The target is small ribosomal subunit protein bS16 from Candidatus Andersenbacteria.

Target sequence: MLRIRLQRRGKRGYATYRVVVADGHAPIKGRFIEDIGSYNPHTSTFSVDTEAVKNWMSKGVQPSDTVYNLLITNKIITGEKKALFTPKPKQAEPAPAK

Starting nanobody, numbered sequentially along the chain: QVQLVESGGGSVQAGGSLRLSCAASGKLLDYIWTGWFRQAPGKEREGVAALNKIDGATYYADSVKGRFTVSLDNAKNTVYLQMNSLKPEDTALYYCAATEEEDIPPLPPGSYDYWGQGTQVTVSA

The structures are computed, and every effect comes from comparing a prediction model's interface scores, not from measurement.

Q: With the starting nanobody as the reference, what does I32F in CDR1 do?

A: It is predicted to be severely damaging. I32 packs against target Y17, whereas the F32 design has no reliable binding pose. The larger, rigid ring may not fit there.

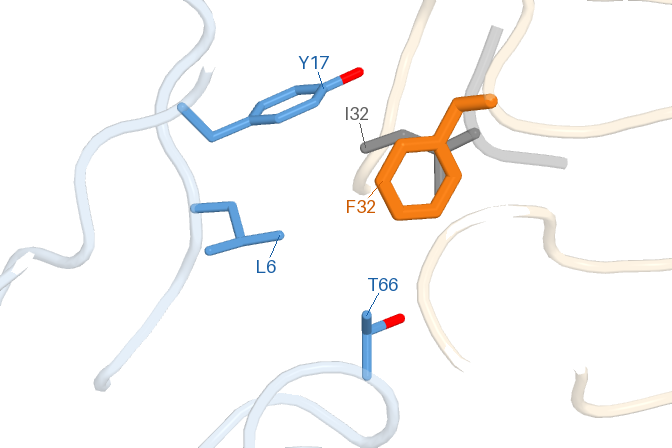
I32F near target L6, Y17 and T66, with the old side chain gray, the new one orange and target residues blue. The close-ups each come from a single predicted structure, whose polar contacts are dashed; only those that persist from model to model count as bonds in the text.

Q: How does D30N+E100S fare?

A: It is a much poorer predicted binder. D30 in CDR1 and E100 in CDR3 both form salt bridges with target R8. With both charges gone, the model cannot place the nanobody confidently, suggesting that R8 needs an acidic partner.

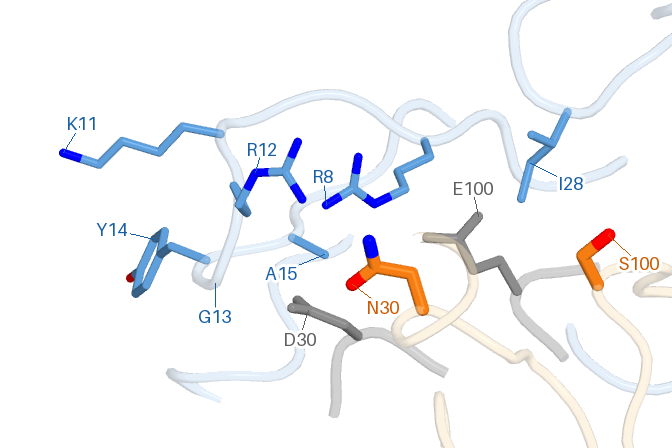
D30N+E100S near target R8, G13 and A15.

Q: What about L29A+N52L+Y59E?

A: This design is far inferior by the score, and its pose is uncertain. In the reference, L29 rests on target H42, while N52 and Y59 in CDR2 hydrogen-bond to target T66 and D65. No single change can be blamed.

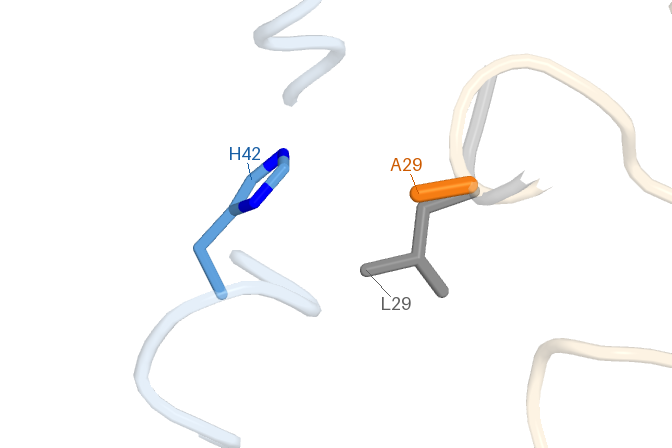
L29A, overlaid on the reference pose, beside target H42.

Q: What is the effect of N52I?

A: It is expected to reduce affinity sharply, and no dependable pose emerges. Isoleucine is about the size of asparagine but cannot make its hydrogen bond to target T66, which probably matters.

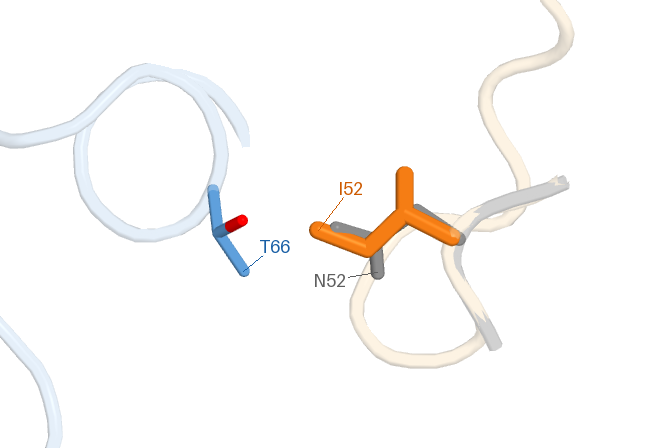
N52I, overlaid on the reference pose, beside target T66.

Q: What happens with G56I in CDR2?

A: The design is predicted to bind more weakly. G56 only grazes target L84, and I56 packs on target F85. However, binder K27 now lies near target R12, and repulsion between these positive charges may offset the added packing.

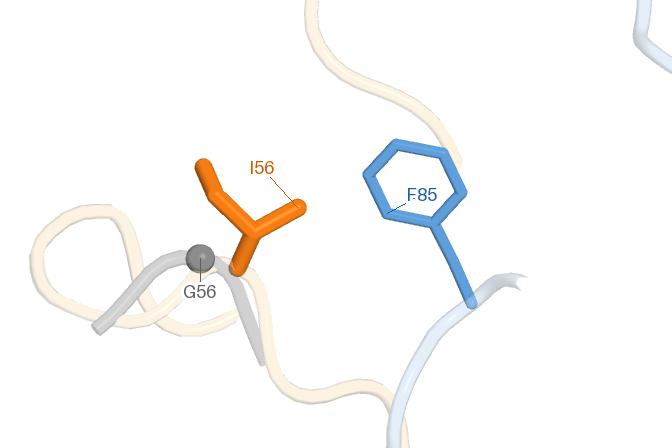
G56I beside target F85.

Q: How does D55N+A57F compare?

A: It is a far poorer predicted binder, with no settled pose. D55 hydrogen-bonds to target N69 and packs against T66, while A57 sits on target A83. The lost charge, the added bulk or both could be responsible.

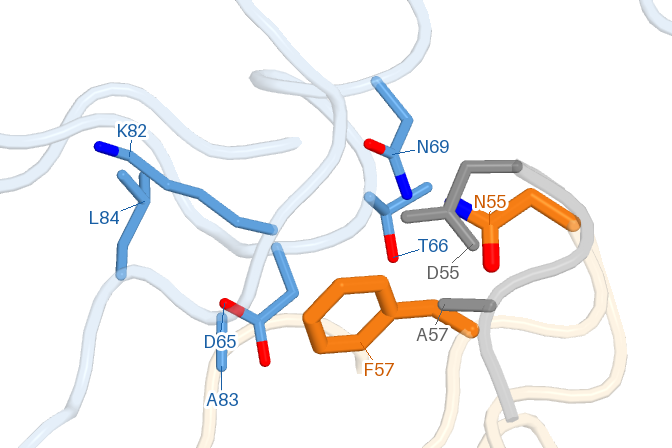
D55N+A57F near target T66, N69 and A83.

Q: What comes of D30F+N52R+Y59F?

A: The combination is predicted to be highly damaging, and the model finds no convincing complex. It removes the acid facing target R8, the amide bonded to target T66 and the hydroxyl bonded to target D65, so the cause cannot be singled out.

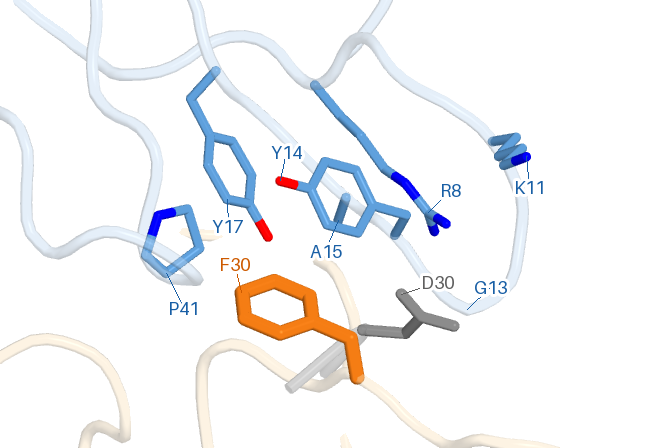
D30F, overlaid on the reference pose, near target R8, G13 and A15.

Q: And L29N+I54L+G56D?

A: This is a better predicted binder and becomes the reference. Like I54, L54 packs against target Y17, Y39, P41 and T66; it loses L70 but adds a backbone hydrogen bond to Y39. N29 only brushes target G13 and H42, and D56 grazes target L84. Leucine may seat the loop better, though its contribution is not isolated.

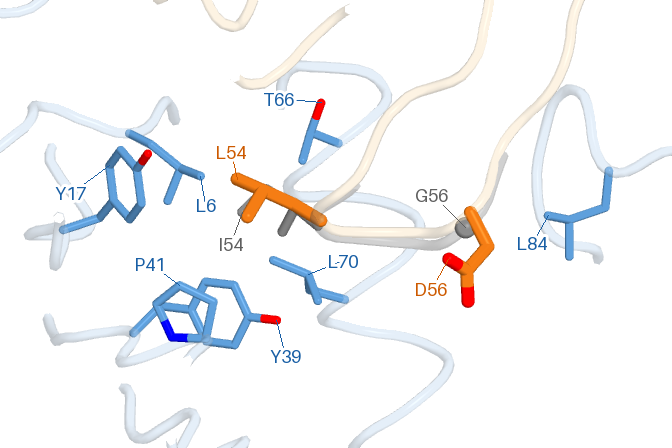
I54L+G56D near target Y17, Y39, P41 and L84.

Q: What does K27Q+D56S+E102M do?

A: It is expected to reduce affinity greatly, leaving the pose unresolved. K27 lies against target R12 and G13, and D56 makes little contact. E102 in CDR3 hydrogen-bonds to target S64, T66 and the L6 backbone. Methionine cannot reproduce that network, which is a plausible but unproven cause.

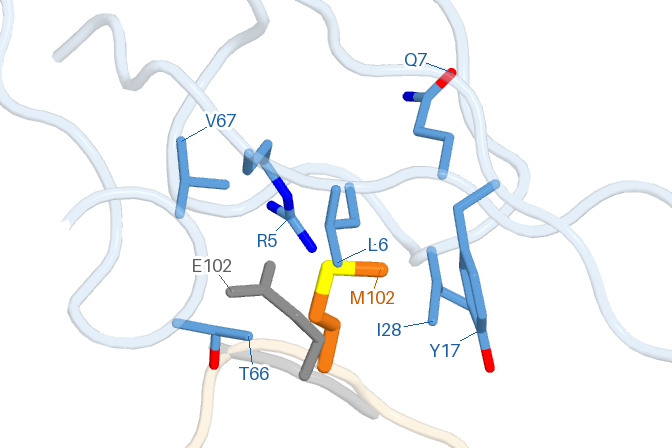
E102M, overlaid on the reference pose, near target R5, L6 and T66.

Q: How does L54M perform?

A: It is far inferior by the score. M54 keeps leucine's contacts, including the backbone bond to target Y39, although binder Y59 loses its bond to target D65. The contacts hardly explain so large a drop; perhaps flexible methionine fits less snugly.

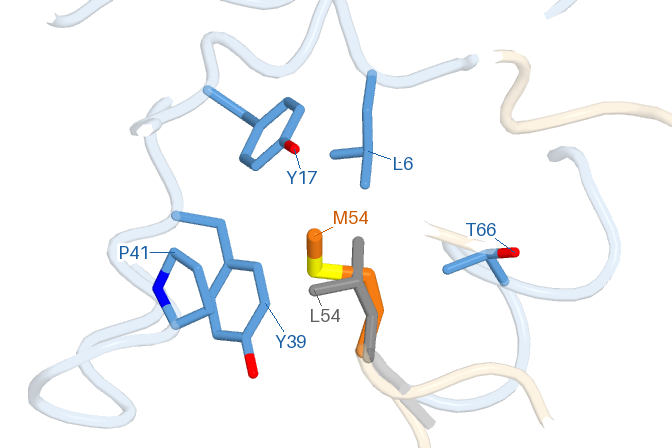
L54M among target Y17, Y39, P41 and T66.

Q: What about D30M+L54Y?

A: The design is predicted to bind much more weakly and has no trustworthy pose. Methionine cannot replace the salt bridge to target R8, and tyrosine may crowd the site between target Y17, Y39 and P41. Either could account for the result.

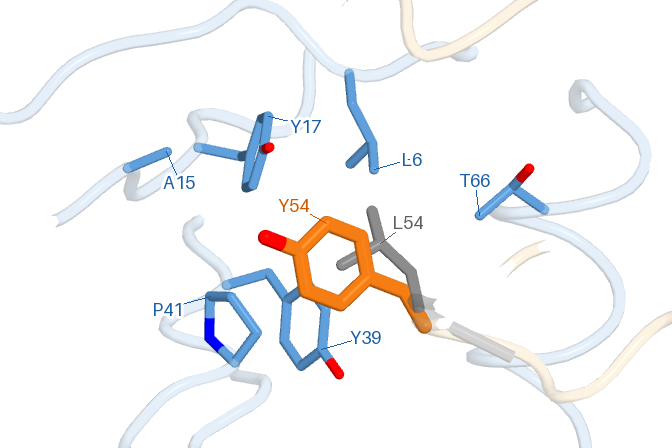
L54Y, overlaid on the reference pose, near target Y17, Y39 and P41.

Q: What does D30N do by itself?

A: It gives a poorer predicted binder. N30 still packs on target R8 but loses the salt bridge and the hydrogen bond to the target G13 backbone. Binder E100 now pairs with R8, apparently without fully compensating. Since the two side chains are similar in shape, charge seems to matter.

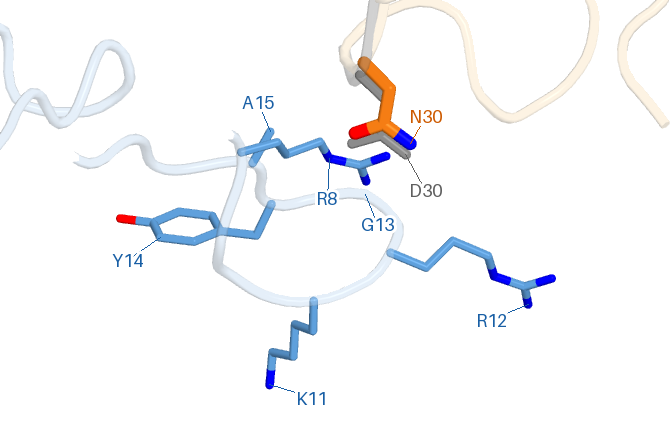
D30N near target R8, R12 and G13.

Q: How does K27T+E100D+E102H fare?

A: It is expected to enhance affinity, and all three changes carry forward. H102 keeps the hydrogen bonds to target S64 and the L6 backbone, trading the one to T66 for packing on R5. Binder E101 gains a salt bridge with that arginine. T27 touches target G13 but not R12, possibly easing repulsion, while D100 only skims target R8 and I28. The Y59 bond to target D65 disappears, so it seems dispensable.

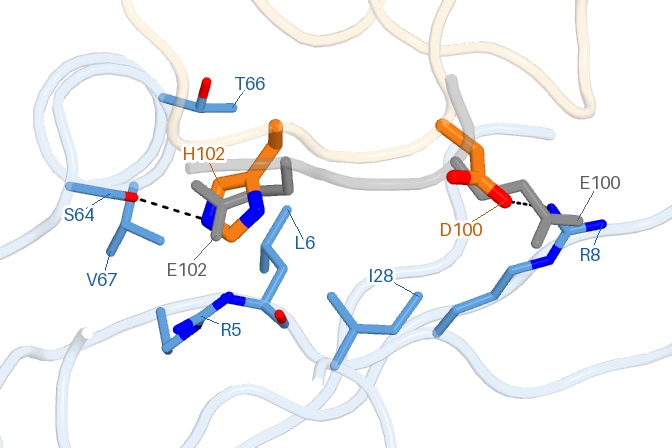
E102H+E100D near target R5, L6, R8 and S64.

Q: What is the result of D30S+H102E?

A: It is a much poorer predicted binder. E102 recovers its earlier hydrogen bonds but lacks histidine's packing on target R5. S30 gives up the target R8 salt bridge and G13 backbone bond, merely brushing Y17. Given D30N, the lost aspartate probably contributes.

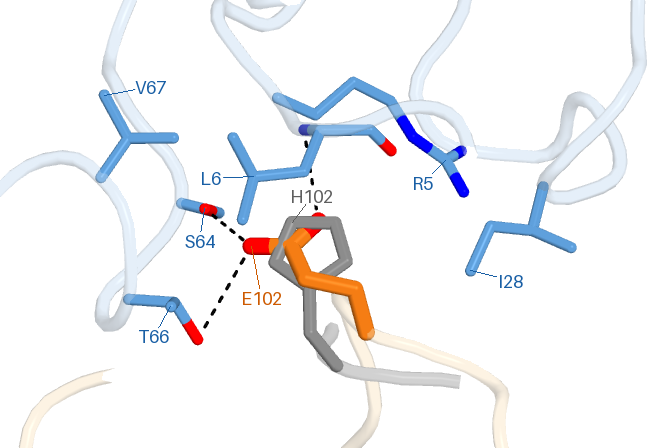
H102E near target R5, L6, S64 and T66.

Q: And T58Q+P108R?

A: The pair is predicted to be advantageous and joins the reference. Q58 in CDR2 keeps the backbone-to-backbone hydrogen bond with target A83, and its longer side chain packs on F85. Binder Y59 regains its bond to target D65. Position 108 in CDR3 has no lasting target contact before or after, though an indirect contribution is possible.

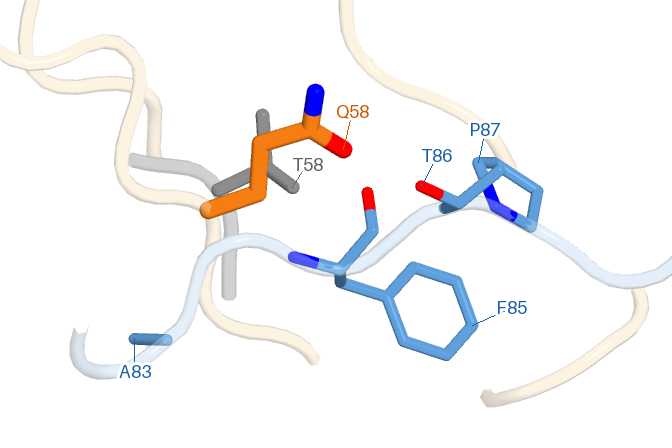
T58Q near target A83 and F85.

Q: What does T34V in CDR1 do?

A: The design is superior by the score and becomes the reference. Neither residue touches the target consistently, so contacts do not explain the gain. Replacing a hydroxyl with a methyl may improve packing within the nanobody.

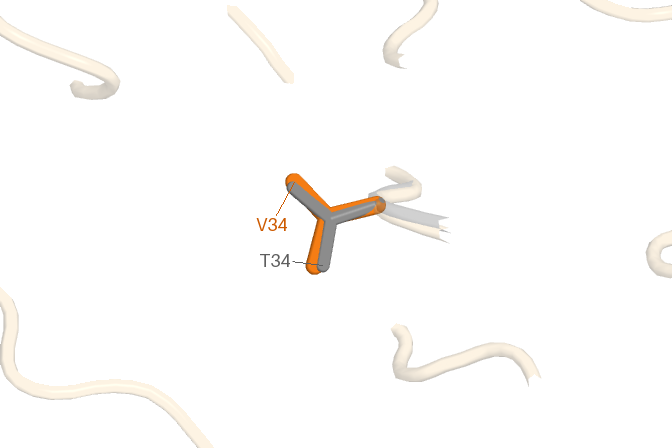
T34V, with no target residue close enough to be drawn.

Q: How does N29Q+D55T+H102N compare?

A: It is predicted to bind far more weakly, with no credible pose. In the reference, N29 hydrogen-bonds to the target G13 backbone, D55 to target N69, and H102 to target L6 and S64. The replacements are all polar, suggesting that reach, shape or charge also matters at one or more of these sites.

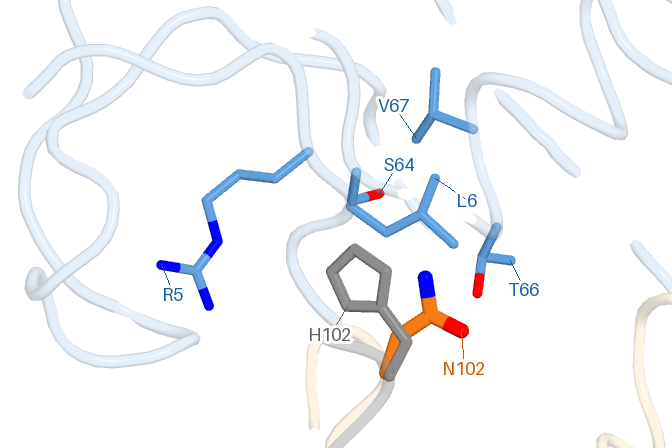
H102N, overlaid on the reference pose, near target R5, L6 and S64.

Q: Which design is best overall?

A: The one carrying K27T+L29N+T34V+I54L+G56D+T58Q+E100D+E102H+P108R. It is a far better predicted binder than the start, and its interface is modelled with confidence.

Final sequence: QVQLVESGGGSVQAGGSLRLSCAASGTLNDYIWVGWFRQAPGKEREGVAALNKLDDAQYYADSVKGRFTVSLDNAKNTVYLQMNSLKPEDTALYYCAATDEHDIPPLRPGSYDYWGQGTQVTVSA

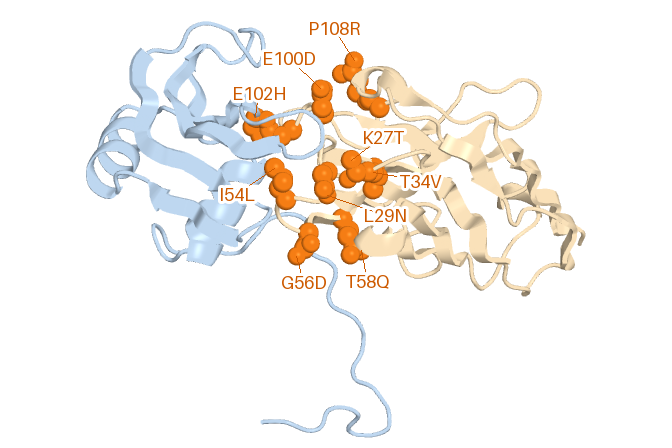
The final complex, with the target pale blue, the binder pale orange and the side chains that differ from the start as orange spheres.

Q: What does this target want from a binder?

A: In CDR1, the predictions favor aspartate at 30 to pair with target R8, and isoleucine at 32 against target Y17. Valine is preferred to threonine at 34, away from the interface.

In CDR2, they favor leucine at 54 against target Y17, Y39 and P41, with N52 and D55 hydrogen-bonding to target T66 and N69. Small A57 and the backbone of Q58 meet target A83, while Q58 and framework Y60 pack on target F85.

In CDR3, the best design uses H102 to pack on target R5 and bond to L6 and S64, and D103 to pair with target R3. Support for L54 over isoleucine, and for Q58 and H102, comes only from combined changes, and D103 is never varied.

The predictions argue against neutralizing D30, and against phenylalanine at 32, methionine at 54 and isoleucine at 52 or 56. Overall they favor acids facing target R3 and R8, preserved hydrogen bonds, and hydrophobic side chains that fit without extra bulk.